Engineer: The target is the LacI/GalR-like sensor domain-containing transcriptional regulator from Brachyspira.

Target sequence: MNRTLNKYKVDMTLKLANKEASEMAVRALADENNKNILLINSGNNNIITAKERSDGFNEAIRNDSNISGDIIFTNFNDWKSSYEILNQYKEKIKNYDAIISTSELITCAILKIFKNMSINIPQDIRLITFDTSPTFEALSISNISFSPSSMANKAIELLLTKSAEDNYTTEYIFLPKLRLLGSEKRN

Starting minibinder: LDEILEYRAQDGKLMRYRAKEIIDEGDYFKVTAIPLGEDDDSEEEVDLYVYADRNNKIIVYEN

Analyst: Every structure and binding outcome here is predicted by computation, not measured.

Engineer: The first candidate gives the binder histidine in place of Glu6, methionine in place of Phe29 and isoleucine in place of Tyr61. Glu6 makes a backbone hydrogen bond with target Leu159, Phe29 rests on target Ala152, Asn153 and Ile156, and Tyr61 meets target Leu5. Tell me if these edits compromise binding.

Analyst: They don't; they strengthen predicted binding, and this becomes the parent sequence. His6 keeps the backbone bond, adds a hydrogen bond to the backbone of target Lys162 and lies against Ser163 and Ala164. Met29 covers the same helical patch, while Ile61 grazes target Asn6 and Lys7. Histidine's added reach may help, but no edit is isolated.

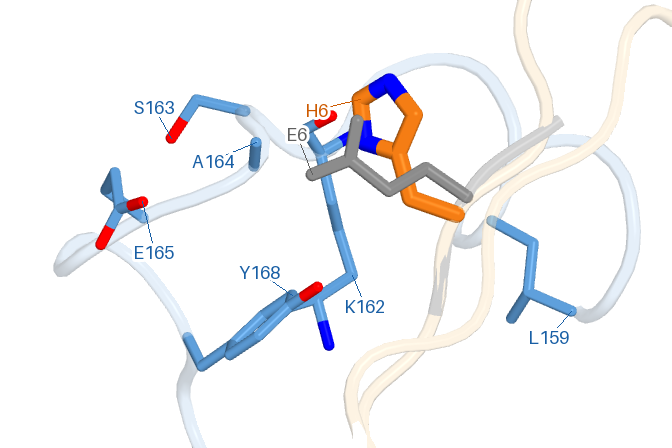
Histidine in place of Glu6 near target Leu159, Lys162, Ser163 and Ala164, with the old side chain gray, the new one orange and target residues blue. Each close-up shows one of several predicted models, with close polar atoms joined by dashes; the text follows the consensus of the predictions, so the two can differ.

Engineer: Say whether alanine in place of Arg8, phenylalanine in place of Tyr17 and arginine in place of Lys57 raise binding. Arg8 pairs backbones with target Asp11 and touches Tyr168, Tyr17 brushes target Tyr8, and Lys57 hydrogen-bonds to target Thr13.

Analyst: They don't; they lower predicted binding sharply. No reliable complex emerges, so contacts cannot explain the drop. Losing the long Arg8 side chain is one possible cause.

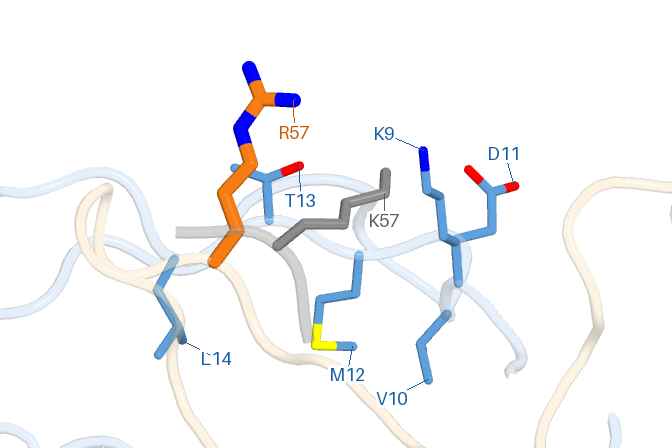
Arginine in place of Lys57, overlaid on the parent's pose near target Lys9 through Leu14.

Engineer: Suppose tryptophan were introduced in place of Asn63, which only skims target Arg3 and Leu5. What would happen to binding?

Analyst: Probably little change at all, so the parent sequence stays. The modelled ring lies against target Arg3, Thr4 and Leu5, and binder Asp47 gains a salt bridge to target Arg3. Contacts between chain ends may be too mobile to add much.

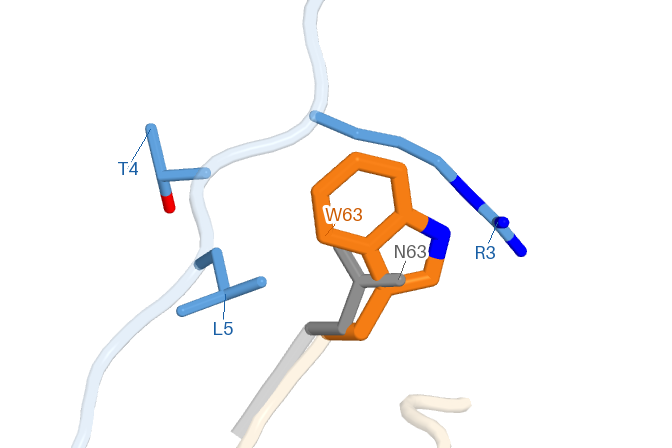
Tryptophan in place of Asn63 beside target Arg3, Thr4 and Leu5.

Engineer: Suppose the binder had threonine in place of Gly26, asparagine in place of Asp27 and tyrosine in place of Lys57. Gly26 grazes target Pro148, Ser149 and Ala152, Asp27 rests on that proline, and Lys57 bonds to target Thr13. Would it become a poorer binder?

Analyst: No, it is predicted to be about as good, and the edits are left behind. Thr26 hydrogen-bonds through its backbone to target Ser149, Asn27 keeps the proline contact, and Tyr57 leans on target Lys9 and Thr13. Binder Ile58 gains a backbone bond with target Met12, while His6 loses its bond to target Lys162. Gains and losses may cancel.

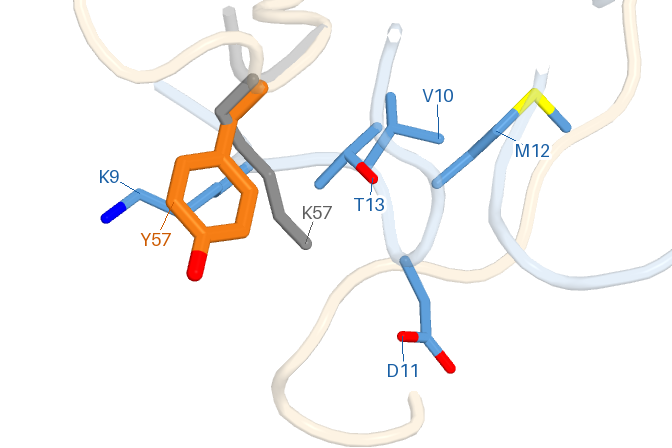
Tyrosine in place of Lys57 beside target Lys9 through Thr13.

Engineer: Tell me if phenylalanine in place of Ile61, which lightly contacts target Asn6 and Lys7, compromises binding.

Analyst: No, predicted binding is intact, though no better, so Ile61 stays. The ring sits against target Thr4, Asn6 and Lys7, but binder His6 loses its bond to target Lys162 and binder Asn56 leaves target Met151, perhaps offsetting the added packing.

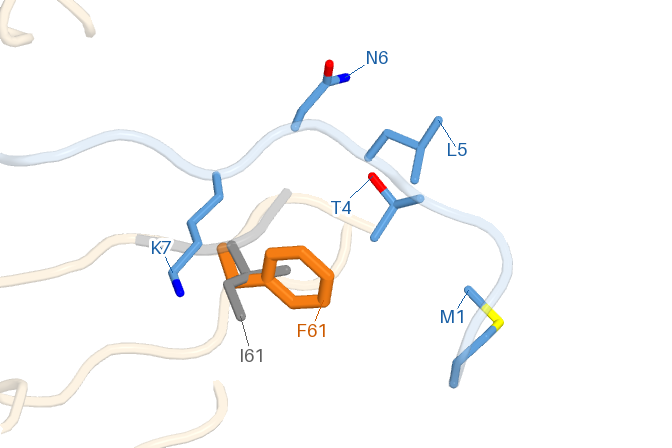
Phenylalanine in place of Ile61 beside target Thr4 through Lys7.

Engineer: Say whether glutamine in place of both Glu3 and Ile58, with leucine in place of Val60, raises binding. Glu3 brushes target Leu160. Ile58 and Val60 pair backbones with target Val10 and Tyr8 respectively, and Ile58 nestles among target Val10, Met12, Leu14 and Ala155.

Analyst: It doesn't; computed binding falls steeply, with no dependable placement of the binder. A polar amide probably suits the hydrophobic pocket around binder position 58 poorly, although the other edits may contribute.

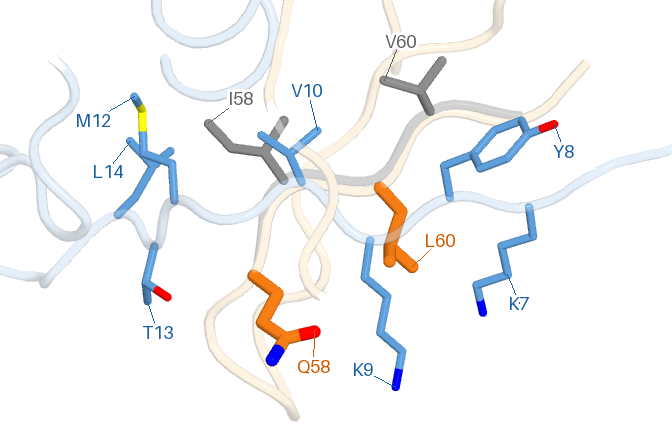
Glutamine in place of Ile58 and leucine in place of Val60, overlaid on the parent's pose along target Lys7 through Leu14.

Engineer: Suppose leucine were introduced in place of Tyr28, a loop residue just reaching target Ala152. What would happen?

Analyst: Predicted binding hardly moves, and the parent sequence stands. Leucine makes the same faint contact, while binder His6 trades its bond to target Lys162 for contact with Thr161. Position 28 seems peripheral.

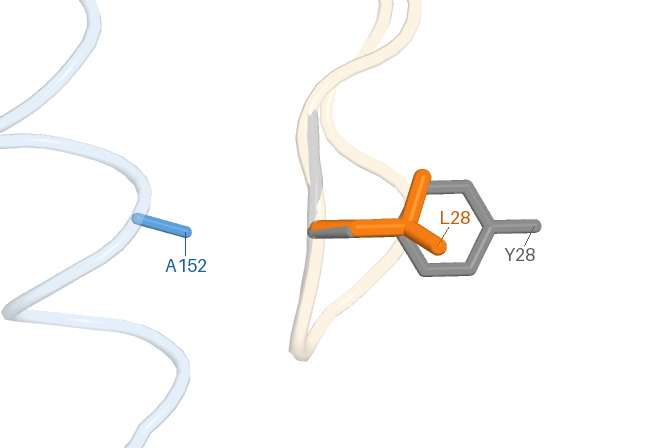
Leucine in place of Tyr28 near target Ala152.

Engineer: Suppose the binder carried tyrosine in place of Glu3 and glutamate in place of both Asp47 and Asn56. Glu3 grazes target Leu160, Asp47 has no steady partner, and Asn56 pairs backbones with target Leu14 while touching Leu16 and Met151 there. Would it be a poorer binder?

Analyst: Yes, a far poorer one in the prediction, which finds no trustworthy arrangement. A charge at position 56 may sit badly among hydrophobic neighbours, but this candidate cannot separate the edits.

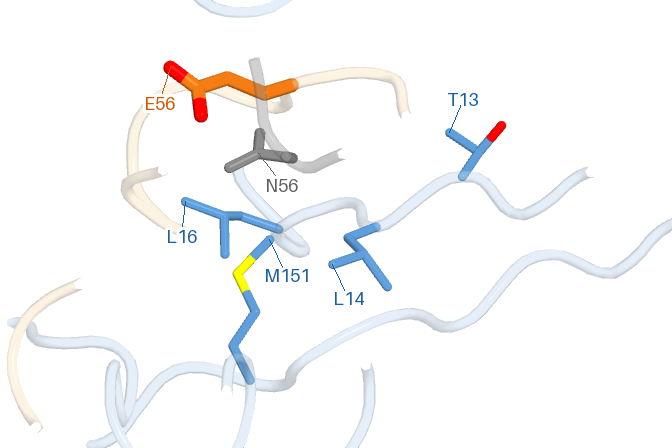
Glutamate in place of Asn56 near target Leu14, Leu16 and Met151.

Engineer: Tell me if leucine in place of both Met29 and Val60, with threonine in place of Ile61, compromises binding. Met29 covers target Ala152, Asn153 and Ile156, Val60 pairs with target Tyr8, and Ile61 skims target Asn6 and Lys7.

Analyst: Yes, predicted binding is severely compromised, leaving no reliable contacts to read. Leu60 also appears in an earlier much weaker candidate, which casts suspicion on it without proving the case.

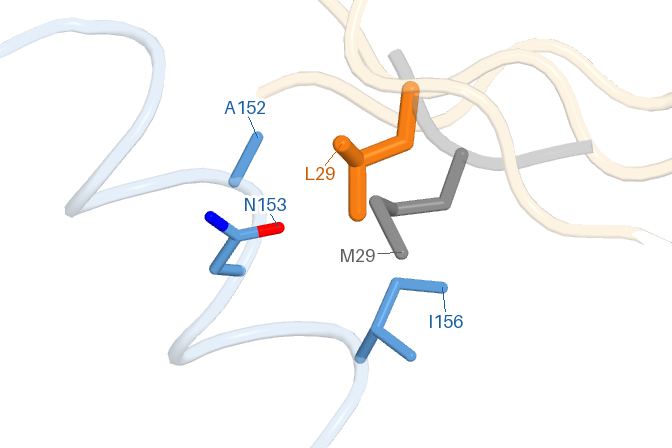
Leucine in place of Met29 near target Ala152, Asn153 and Ile156.

Engineer: Say whether valine in place of Ile4, glutamate in place of Asp24 and alanine in place of Met29 raise binding. Ile4 brushes target Leu159 and Leu160, Asp24 hydrogen-bonds to target Asn153, and Met29 lies on that same helix.

Analyst: They don't; predicted binding is flat, and none is kept. Val4 stays marginal, Glu24 keeps the bond and also rests against target Asn153, and Ala29 reaches only target Ile156. Bulk at position 29 appears dispensable, unless the longer glutamate is compensating.

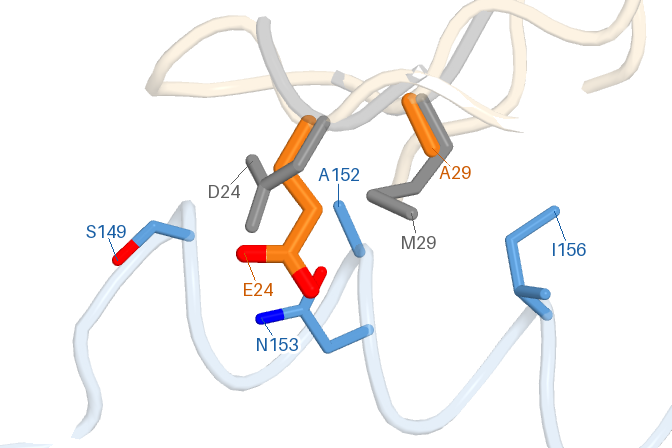
Alanine in place of Met29 and glutamate in place of Asp24 near target Ala152, Asn153 and Ile156.

Engineer: Suppose we had valine in place of Tyr17, isoleucine in place of Asp24 and phenylalanine in place of Val50. Tyr17 grazes target Tyr8, Asp24 bonds to target Asn153, and Val50 meets target Ile156. What would happen to binding?

Analyst: It is predicted to weaken greatly, with no convincing complex. Isoleucine's side chain cannot hydrogen-bond, and phenylalanine may crowd the target helix, but neither cause is established.

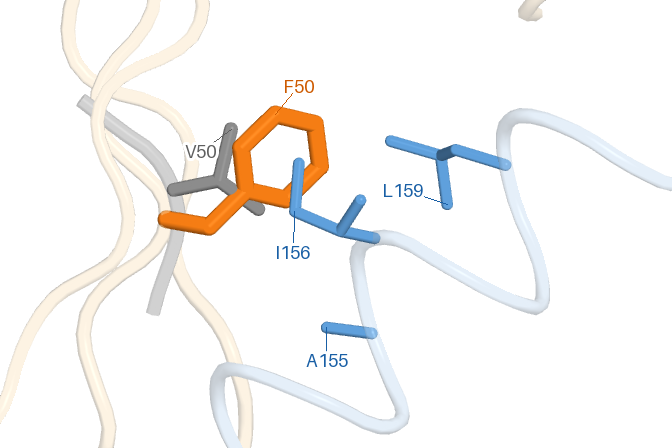
Phenylalanine in place of Val50, overlaid on the parent's pose near target Ala155, Ile156 and Leu159.

Engineer: Suppose alanine in place of Val46, valine in place of Ile61 and glycine in place of Glu62 were present. Val46 has no steady target contact, Ile61 skims target Asn6 and Lys7, and Glu62 pairs backbones with that asparagine. Would the binder be poorer?

Analyst: Yes, it is predicted to be much poorer. Yet Gly62 keeps the backbone bond, Val61 rests on target Lys7, and Ala46 still lacks a partner, so the contacts explain little. Glycine may loosen the strand, or alanine may weaken the binder's fold.

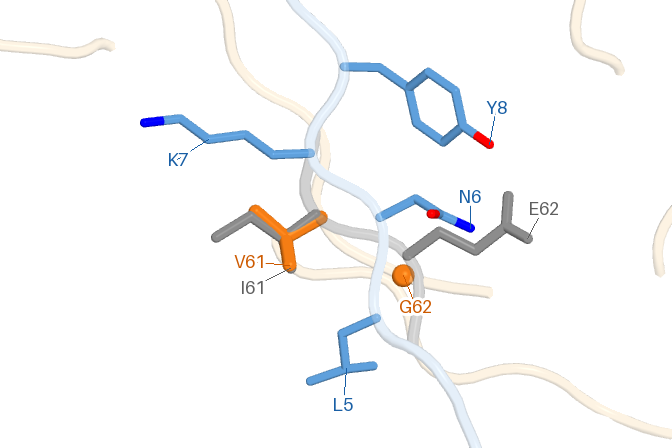
Glycine in place of Glu62 and valine in place of Ile61 along target Leu5 through Tyr8.

Engineer: Tell me if valine in place of Tyr7, tyrosine in place of Arg8 and methionine in place of Val60 compromise binding. Tyr7 lies against target Tyr8, Val10 and Leu159, while Arg8 and Val60 pair backbones with target Asp11 and Tyr8 respectively.

Analyst: Yes, computed binding suffers heavily, and the binder's position is uncertain. Valine probably cannot span the target's strand and helix as the Tyr7 ring does, though the other edits may matter too.

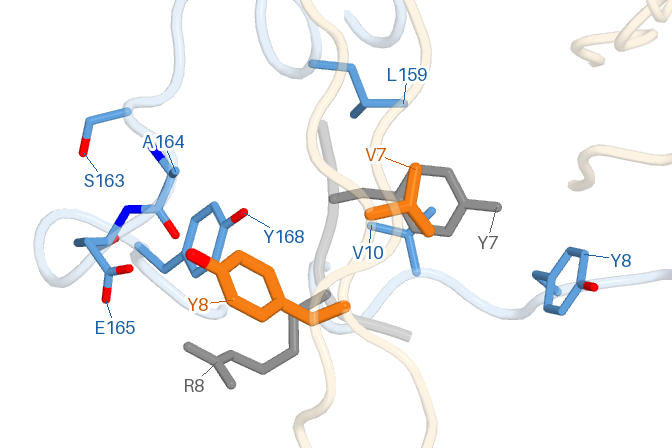
Tyrosine in place of Arg8 and valine in place of Tyr7, overlaid on the parent's pose near target Tyr8, Val10, Leu159 and Tyr168.

Engineer: Say whether tryptophan in place of Val50, which contacts target Ile156, raises binding.

Analyst: It doesn't; it lowers predicted binding. Trp50 reaches target Val10, Ile156 and Leu159, but binder His6 and Asp24 lose their hydrogen bonds to target Lys162 and Asn153, and binder Asp27 leaves target Pro148. The large ring probably shifts the binder against the helix, which would also fit the candidate carrying phenylalanine here.

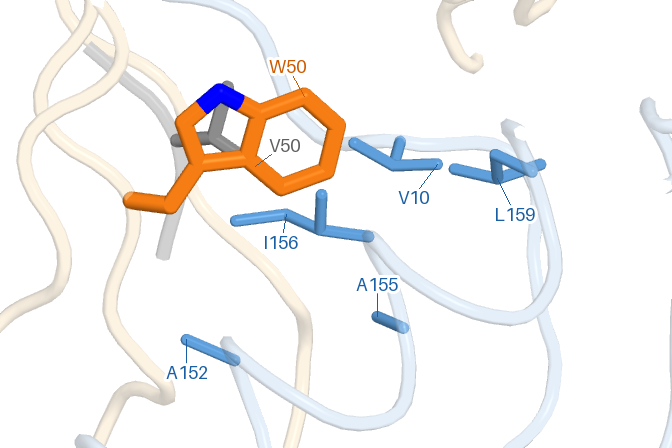
Tryptophan in place of Val50 near target Val10, Ile156 and Leu159.

Engineer: Suppose glycine were introduced in place of Asn56, which pairs backbones with target Leu14 and touches target Leu14, Leu16 and Met151. What would happen to binding?

Analyst: It is expected to improve, and this becomes the parent sequence. Gly56 keeps only the backbone bond. Binder Arg8 gains a hydrogen bond to the backbone of target Ala164, and Asp47 a salt bridge to target Arg3, while Lys57 loses its bond to target Thr13. Removing a polar side chain from hydrophobic surroundings may let the binder settle better, consistent with the poor showing of the candidate carrying glutamate here.

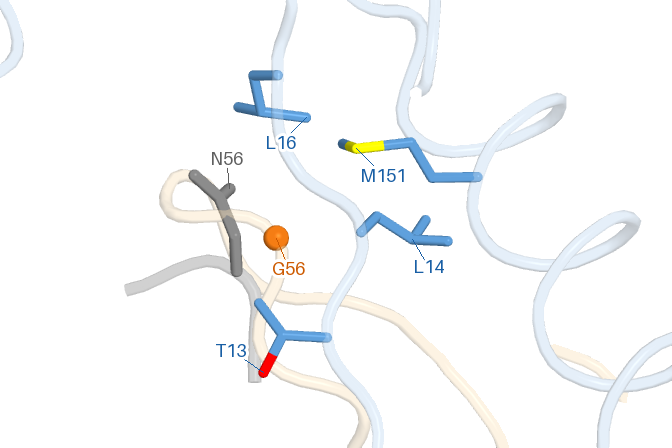
Glycine in place of Asn56 near target Thr13, Leu14, Leu16 and Met151.

Engineer: Which candidate is best overall?

Analyst: That one, carrying His6, Met29, Gly56 and Ile61. It is predicted to bind far better than the start, with a confidently modelled interface.

Its sequence: LDEILHYRAQDGKLMRYRAKEIIDEGDYMKVTAIPLGEDDDSEEEVDLYVYADRNGKIIVIEN

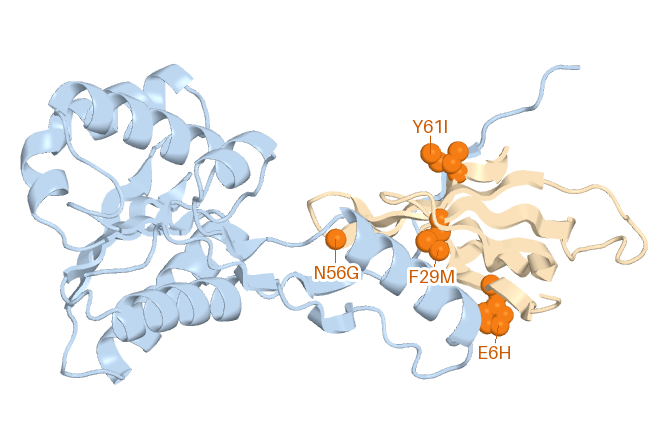
The whole final complex, with the target pale blue, the binder pale orange and side chains that differ from the start as orange spheres.

Engineer: What does this target want from a binder?

Analyst: The predictions favor a strand that pairs backbones with the target, joining binder positions 56, 58, 60 and 62 to target Leu14, Val10, Tyr8 and Asn6. They favor glycine at 56 and a compact valine at 50 against the target helix, both supported by single edits. Less directly, they favor hydrophobic Ile58 and aromatic Tyr7 between the target's strand and helix, His6 and Arg8 reaching the loop after that helix, and a hydrogen-bonding side chain at 24 facing target Asn153.

Binder positions 28 and 29 tolerate some change, and larger rings at 61 or 63 add contact without predicted benefit. The predictions disfavor bulk at 50 and, on the evidence of combined edits only, charge at 56, polarity at 58, longer side chains at 60 and glycine at 62.